# Mutating a minibinder against an HD-GYP domain protein

The target is a bacterial HD-GYP domain-containing protein.

Target sequence: MKKHVLLGKKLIDKMQLGPIAQNIVLYHHERWNGKGYCYGLKENEIPLEARIVAIADVYDALRQKRVYKDGFSHKEAIEIIKKERGQHFDPALVDIFFEFNEEFNKIFIEH

Starting binder: QPPRSEEELRREFERRVRRQLRYSYVLLIPAVRRMMERGEIEEGRSLYRGWDEFAEQVLAAIQ

Computed backbone of the complex, before any changes:
């Protein structure tokens, strides 16, 4: 798990990625409450782009069908994200997600 | 059912990447607007431009 972040950093350096991509690769597994990895960044120490991708990545992963299990419904995915407000996820971004949640469902269904 | 081909896996990965970019803009636009309203930043254009450049790099990389 931590190895992928470190391998991703090596690829960032070789590919000369811009700062937004670098921050996403390095920090999208950090958690708002500081209990994430690899650096244990907390709250606004985590770049905005990484905080955004954390919600987006978890939403899409919850909706995806797995080999042995159907994905969660949109309503189930919303409840899971809601329970993590202020823990895993930036509470202000979770509130925005709740305001615009139907756009997420539309994106998943259409693509 | 036959095993998934390398091309099917690649197309599925591309769809996931495109979804991720779209989800990100759904959150980004209101987030930047609220930061501007709170006086945390004066102008959102440089943040939007940085994201647009990132999106272009990502889309080019998955072709």
């Amino acid at each position: 798990m931590k190895k992928h972040v470190l391998l991703g950093k090596k690829l960032i350096d070789k590919m000369q990625l811009g700062p937004i991509a670098q921050n996403i690769v390095l920090y999208h597994h950090e958690r708002w409450n500081g209990k994430g990895y690899c650096y244990g960044l907390k709250e606004n120490e985590i770049p905005l782009e990484a905080r955004i991708v954390a919600i987006a990545d978890v939403y899409d992963a919850l909706r995806q069908k797995r080999v042995y299990k159907d994905g969660f419904s949109h309503k189930e995915a919303i409840e899971i994200i809601k329970k993590e407000r202020g823990q895993h996820f930036d509470p202000a971004l979770v509130d925005i997600f709740f305001e615009f949640n139907e756009e997420f469902n539309k994106i998943f269904i259409e693509h | 059912q036959p095993p998934r081909s390398e091309e099917e896996l690649r197309r599925e990965f591309e769809r996931r990447v495109r979804r991720q970019l779209r989800y990100s803009y759904v959150l980004l636009i209101p987030a930047v607007r609220r930061m501007m309203e709170r006086g945390e930043i004066e102008e959102g254009r440089s943040l939007y431009r940085g994201w647009d450049e990132f999106a272009e790099q990502v889309l080019a990389a998955i072709q």

All structures and binding effects described here are computed predictions, and none has been measured.

## The two binder helices

Do Leu27Gly and Arg34Leu leave binding better or worse than in the parent, the best design so far? Binder Leu27 lies against target Ile52, Ile55, Ile96, Phe97 and Phe104, and binder Arg34 forms a salt bridge with target Glu99.

Predicted binding is far worse, so the starting design remains the parent. Gly27 only grazes target Phe104, while Leu34 touches target Ile96 but cannot form the bridge. Glycine probably leaves a hydrophobic pocket empty and loosens the helix.

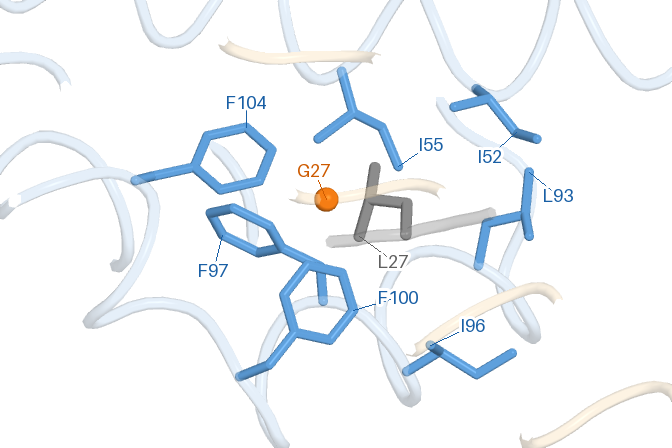
Leu27Gly near target Ile52, Phe97 and Phe104, with the old side chain gray, the new residue orange and target residues blue. Only one of the repeated predictions is pictured each time, with dashes for its possible hydrogen bonds; the text counts only contacts that most of the models share.

Do Glu12Asp and Phe54Leu compromise recognition, given that binder Glu12 brushes target Gln64 and binder Phe54 covers target Ile20, Ala21 and Ile24?

No, predicted recognition is about the same, and the parent is kept. Asp12 has no lasting partner, and Leu54 retains only target Ala21. A smaller hydrophobic residue seems tolerable here.

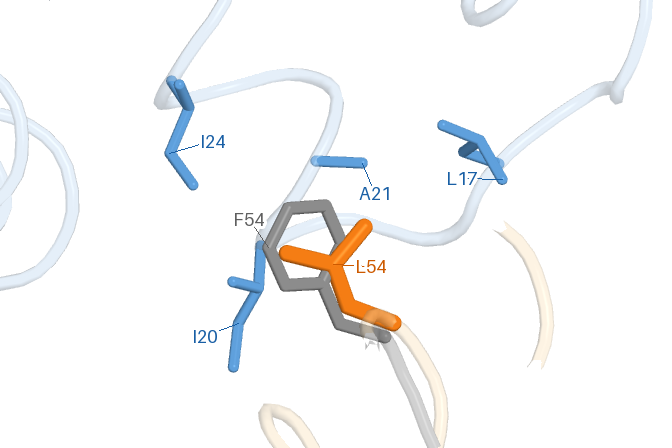
Phe54Leu beside target Ile20, Ala21 and Ile24.

Consider Tyr23His with Leu27Arg. Binder Tyr23, a helical turn from the pocket-filling Leu27, contacts target Ala56, Tyr59, Phe104 and Ile107 and hydrogen-bonds to target Asp60. Does this step raise, lower or preserve binding?

It lowers predicted binding sharply, and the binder cannot be placed reliably. Burying arginine's charge among hydrophobic residues is a plausible cause, though the shorter histidine may contribute.

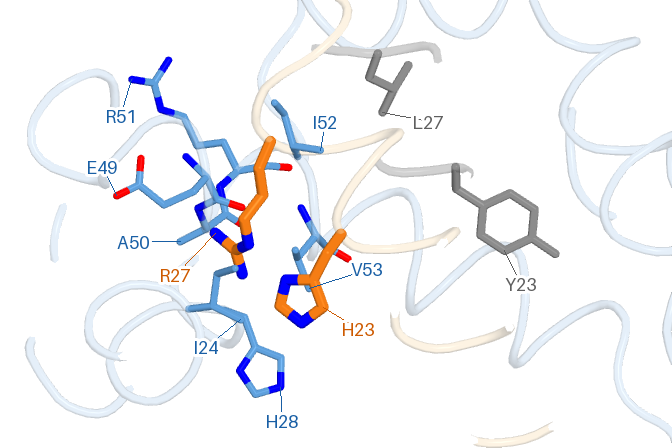
Tyr23His and Leu27Arg overlaid on the parent's pose, with target Glu49, Ile52 and Val53.

What is the likely effect of Arg19Trp with Phe54Met? Binder Arg19 forms a salt bridge with target Asp60 and lies along target Ile107, Phe108 and His111, while binder Phe54 covers the patch around target Ala21.

A large loss is predicted. Trp19 still meets target Phe108 and His111, and Met54 meets target Ile20 and Ala21. The Asp60 bridge is gone, which suggests that a ring cannot stand in for the charge.

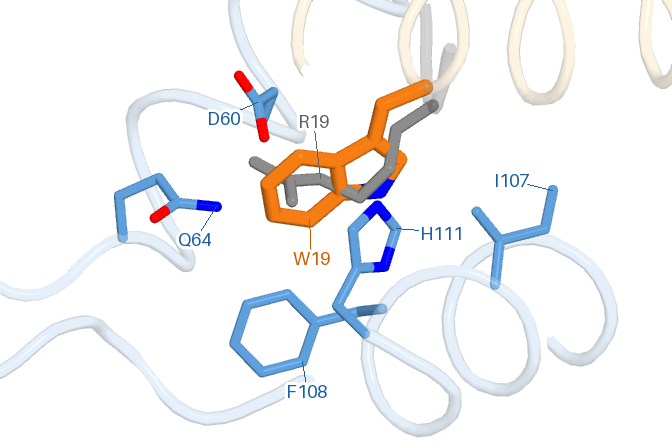
Arg19Trp beside target Asp60, Phe108 and His111.

Should I prioritize Arg19Leu with Arg34Ala, replacing the arginines that pair with target Asp60 and Glu99?

No, predicted binding falls. Leu19 touches target Ile107 and His111, and Ala34 has no regular contact. Binder Arg16 takes over the bridge to target Asp60, which may cushion the loss of the original charge pairs.

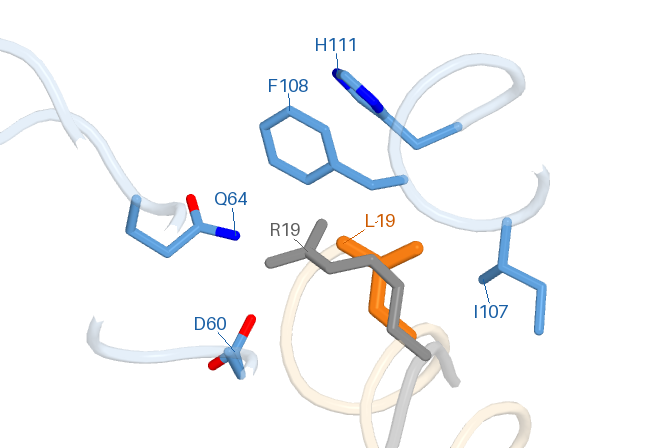
Arg19Leu beside target Asp60, Ile107 and His111.

Does the variant with Leu27Arg and Ala31Gly outperform the parent, where Leu27 fills the hydrophobic pocket and Ala31 skims target Leu93 and Ile96?

No, it is predicted to underperform badly, with no dependable binding arrangement. Charge in the pocket is again a suspect, and glycine may also weaken the helix.

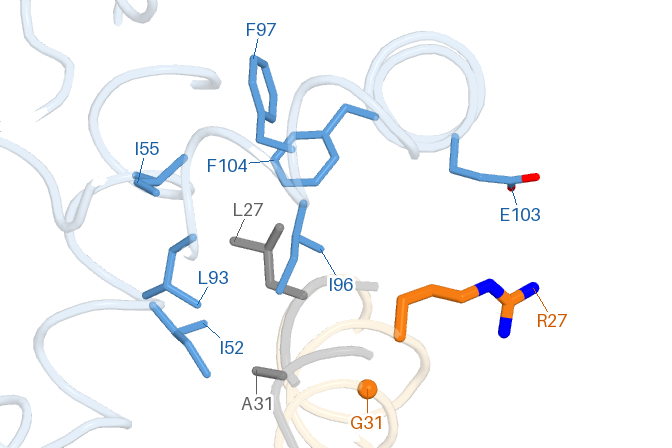
Leu27Arg and Ala31Gly overlaid on the parent's pose, with target Ile52, Leu93 and Ile96.

## Around target Asp60 and Phe104

Do Arg19Tyr and Phe54Lys leave binding better or worse? They replace the binder's bridge to target Asp60 and its ring over target Ile20, Ala21 and Ile24.

Far worse, by prediction, and the placement is too uncertain to read new contacts. Tyrosine lacks the positive charge and lysine brings one to a nonpolar patch, so either could be responsible.

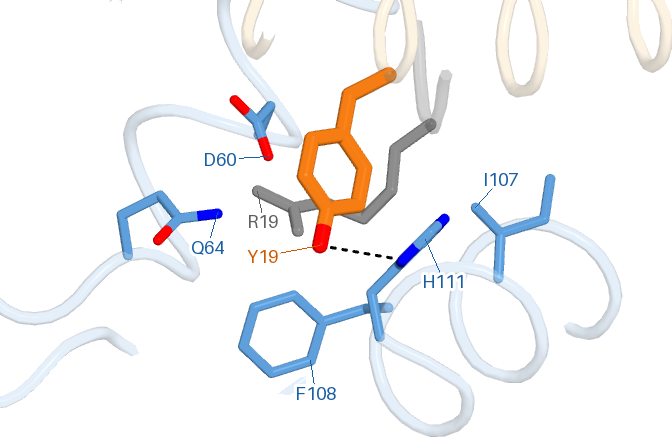
Arg19Tyr with target Asp60, Phe108 and His111.

Do Tyr23Arg and Pro30Leu compromise recognition? Binder Tyr23 sits among target Tyr59, Asp60 and Phe104, and binder Pro30 rests on target Ile96 and Phe100.

Yes, predicted recognition suffers severely, and no convincing complex emerges. Arginine could in principle pair with target Asp60, but it probably suits the hydrophobic neighbors less well than a ring does. The share owed to Leu30 is unknown.

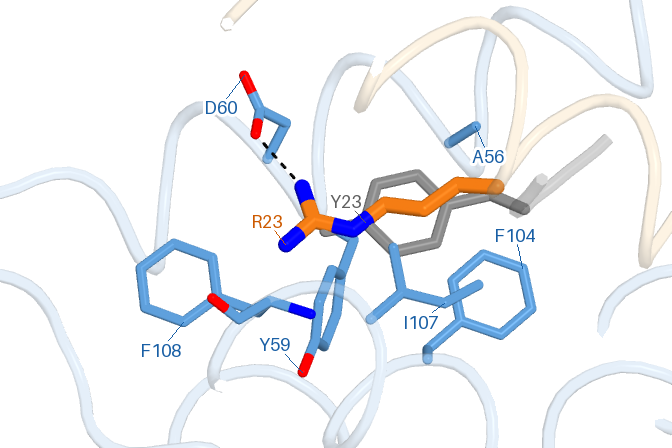
Tyr23Arg with target Tyr59, Asp60 and Phe104.

Consider Arg22Glu with Leu27Tyr. Binder Arg22 touches target Ile107 and His111, and binder Leu27 reaches target Ile52, Ile55 and Phe97. Is binding raised, lowered or preserved?

Modelled binding is greatly lowered, and the binder shifts. Glu22 still contacts target Ile107 and hydrogen-bonds to His111, but Tyr27 now lies against target Phe100, Glu103 and Ile107. The bulkier, more polar tyrosine seems a poor match for the leucine's pocket.

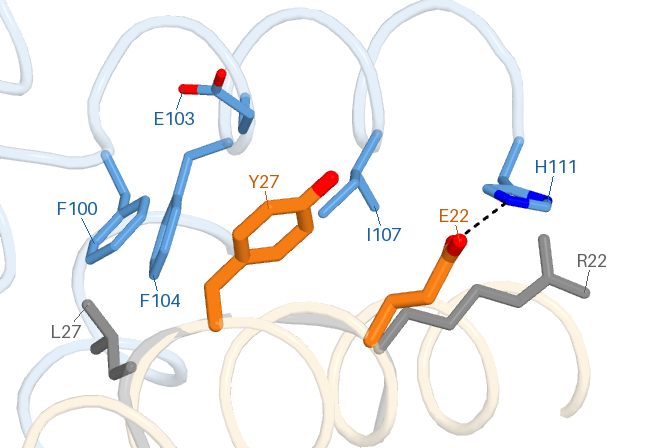
Leu27Tyr and Arg22Glu near target Phe100, Glu103 and Ile107, with the parent overlaid on the new pose.

What is the likely effect of Glu12Thr with Tyr23Val? Binder Glu12 only grazes target Gln64, whereas binder Tyr23 reaches target Tyr59 and Asp60.

A large loss is expected. Val23 keeps target Ala56, Phe104 and Ile107 but misses Tyr59 and Asp60, and Thr12 makes no steady contact. Since position 12 accepted aspartate earlier, the missing ring and hydroxyl are the likelier cause.

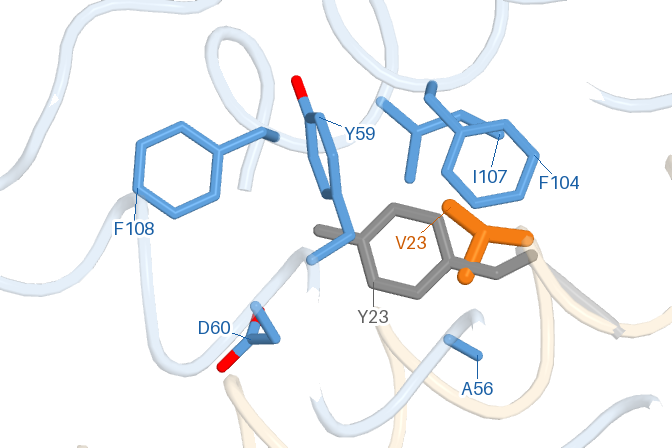
Tyr23Val among target Ala56, Tyr59, Asp60 and Phe104.

## Target Asp57 and the flanking surfaces

Should I prioritize Gln20Lys with Arg38Ala? Binder Gln20 hydrogen-bonds to the backbone of target Ala56 and Asp57, while binder Arg38 has no consistent partner.

There is no particular reason to, as predicted binding hardly changes, and the parent stays. Lys20 forms a salt bridge with target Asp57 and lies against Ala56 and Asp60, while Ala38 remains unengaged. Trading backbone hydrogen bonds for a charge pair may be a roughly even exchange.

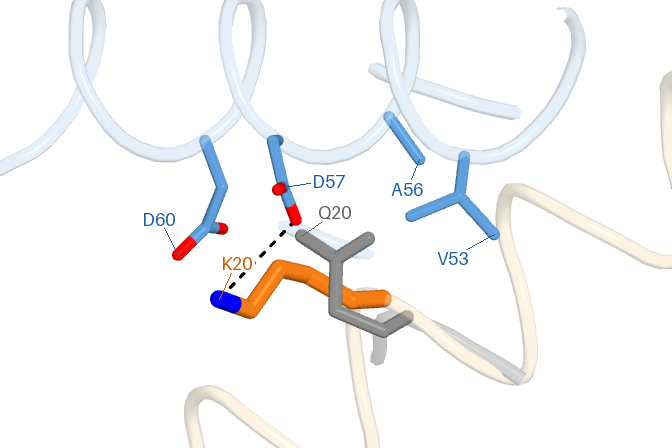
Gln20Lys beside target Ala56, Asp57 and Asp60.

Does Gln20Lys with Pro30Val outperform the parent, in which Gln20 bonds to the target backbone and Pro30 touches target Ile96 and Phe100?

Yes, it is predicted to bind better, and it becomes the parent. Lys20 again pairs with target Asp57, Val30 keeps the proline's partners, and binder Glu12 and Arg19 gain hydrogen bonds to target Gln64. The previous step points toward Pro30Val, perhaps because valine restores a backbone hydrogen-bond donor to the helix, but the gain could require both mutations.

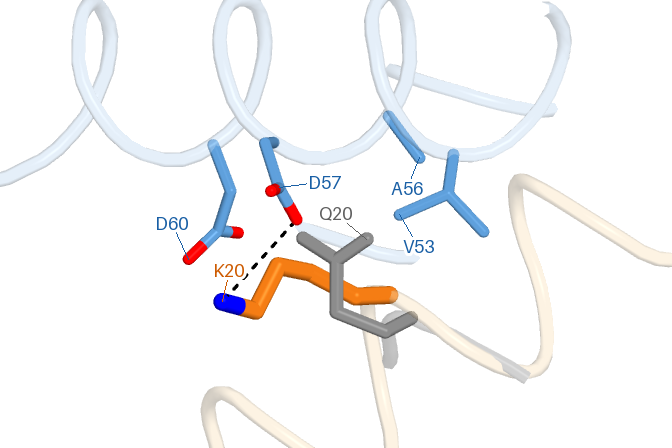
Gln20Lys with target Val53, Ala56, Asp57 and Asp60.

Do Phe54Leu and Gln57Thr leave binding better or worse than in this new parent? Binder Phe54 covers target Ile20, Ala21 and Ile24, and binder Gln57 brushes target Leu17, Gly18 and Ala21.

Predicted binding is worse, so neither is kept. Leu54 retains only target Ala21, and Thr57 meets target Leu17. Phe54Leu was tolerated earlier with the same reduced contact, so the difference may lie in threonine's weak helix preference or in the changed parent.

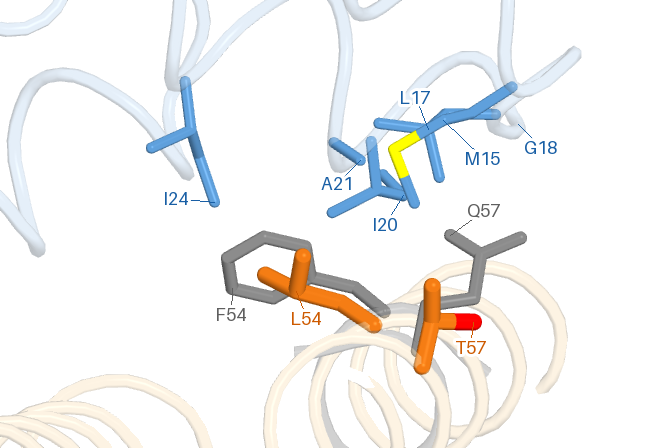
Phe54Leu and Gln57Thr near target Leu17, Ile20, Ala21 and Ile24.

Do Tyr23Ile and Arg34Phe compromise recognition? The binder's tyrosine hydrogen-bonds to target Asp60, and its arginine pairs with target Glu99.

Yes, heavily, according to the prediction. Ile23 keeps target Ala56, Tyr59, Phe104 and Ile107, and Phe34 finds target Ile96, but both polar links vanish. Hydrophobic contact alone appears insufficient to replace them.

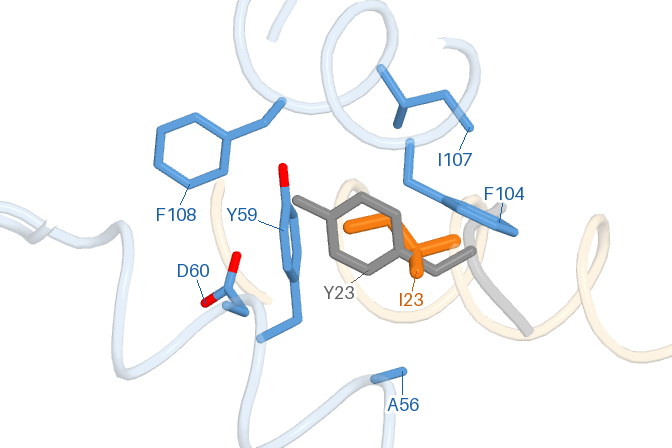
Tyr23Ile among target Tyr59, Asp60, Phe104 and Ile107.

## Along the target from Leu93 to His111

Consider Arg19Thr with Leu27Tyr. Binder Arg19 engages target Asp60, Gln64 and His111, and binder Leu27 occupies the pocket by target Phe97. Does the pair raise, lower or preserve binding?

It lowers computed binding steeply. Thr19 scarcely reaches the target, while Tyr27 this time stays in the pocket and hydrogen-bonds to the backbone of target Leu93. That bond apparently cannot offset the lost salt bridge, possible crowding by the ring, or both.

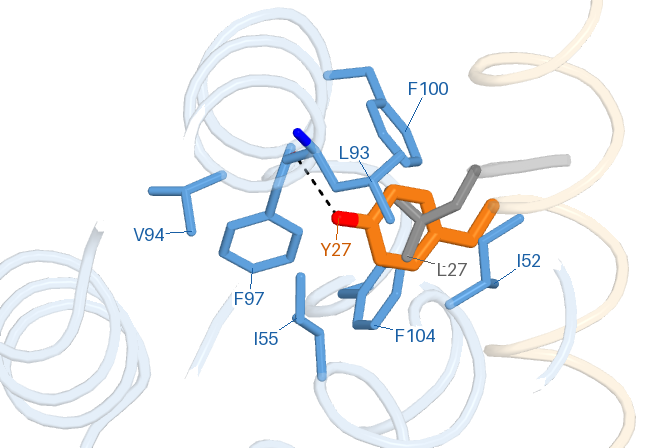
Leu27Tyr among target Ile52, Leu93, Phe97 and Phe104.

What is the likely effect of Leu27Phe with Ala31Tyr, which enlarge the binder's pocket leucine and an alanine that skims target Leu48, Leu93 and Ile96?

A loss is predicted. Phe27 keeps the leucine's partners and adds target Leu93 and Phe100, and Tyr31 rests on target Leu48 and Leu93. Elsewhere, binder Val26 loses target Phe104 and binder Glu12 loses its bond to target Gln64, so the added bulk may disturb how the helix sits.

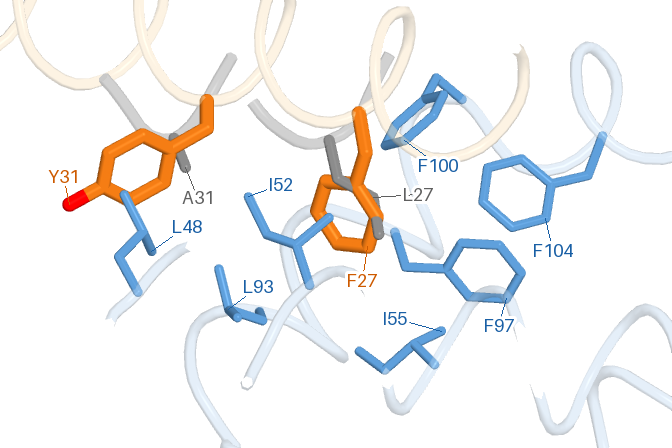
Leu27Phe and Ala31Tyr near target Leu48, Leu93, Phe97 and Phe100.

Should I prioritize Arg22Gly with Val26Ile? Binder Arg22 contacts target Ile107 and His111, and binder Val26 contacts target Phe100 and Phe104.

Not especially, since predicted binding is about equal, and the parent is retained. Gly22 only brushes target Ile107, while Ile26 keeps the valine's partners and adds target Glu103. Either the arginine contributes little or the isoleucine makes up for it.

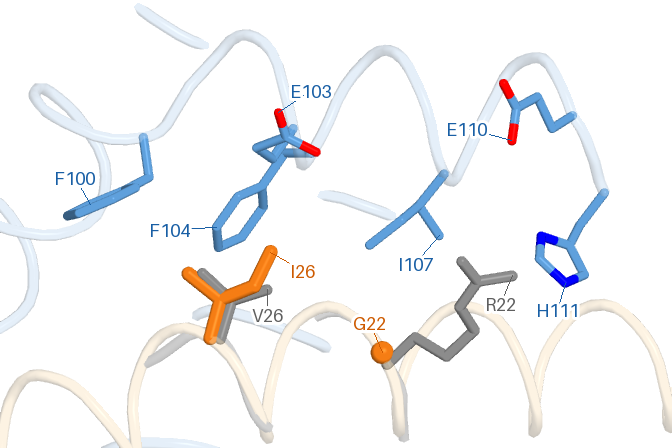
Val26Ile and Arg22Gly near target Phe100, Glu103, Ile107 and His111.

## The second helix and the patch at target Ile24

Does Arg19Tyr with Phe54Arg outperform the parent, whose Arg19 pairs with target Asp60 and whose Phe54 covers target Ile20, Ala21 and Ile24?

No, it falls far short in the prediction, and its position on the target is unresolved. As with the earlier lysine version, removing a paired charge while adding one over a nonpolar surface is the probable problem.

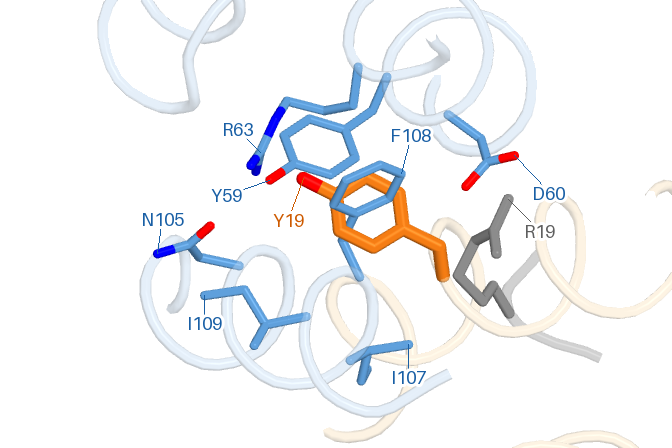
Arg19Tyr overlaid on the parent's pose, with target Asp60, Ile107 and Phe108.

Do Leu47Tyr and Trp51Phe leave binding better or worse? Binder Leu47 lightly touches target Ile20 and Glu49, and binder Trp51 lies on target Ile20, Ile24 and Val53.

Predicted binding is better, and both mutations are carried forward. Tyr47 reaches target Leu48, and Phe51 sits against target Ile24, Glu49 and Val53, although it and binder Phe54 give up target Ile20. A larger residue next to a smaller ring may follow this surface more closely, but neither mutation can be credited alone.

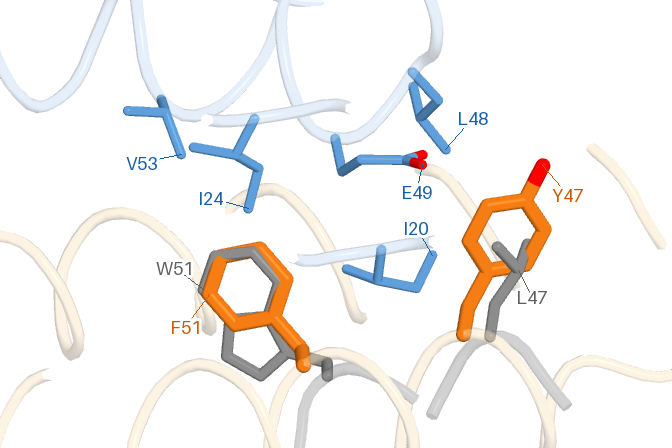
Trp51Phe and Leu47Tyr near target Ile24, Leu48, Glu49 and Val53.

## The whole interface

The best design carries Gln20Lys, Pro30Val, Leu47Tyr and Trp51Phe. It is predicted to bind better than the start, with a confidently modelled interface.

Final binder: QPPRSEEELRREFERRVRRKLRYSYVLLIVAVRRMMERGEIEEGRSYYRGFDEFAEQVLAAIQ

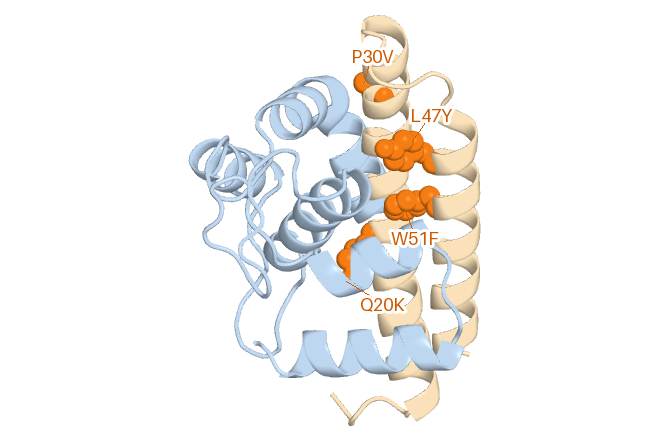
The final complex, with the target pale blue, the binder pale orange and the mutated side chains as orange spheres.

What does this target want from a binder? The predictions favor a first helix with leucine at position 27 for the hydrophobic pocket, tyrosine at 23 for ring contacts and a hydrogen bond to target Asp60, and arginine at 19 to pair with that same aspartate. Every variant altering one of these is predicted to bind worse, although each also carries another mutation.

Around this core, the favored design pairs binder Lys20 with target Asp57 and binder Arg34 with target Glu99, and sets binder Val30 against target Ile96 and Phe100. Its second helix offers aromatic rings at 47, 51 and 54 to a mostly nonpolar surface. Binder positions 12, 22 and 38 look more forgiving. The predictions argue against glycine or large rings at 27, positive charge at 23, 27 or 54, and giving up the polar links to target Asp60 for hydrophobic contact alone.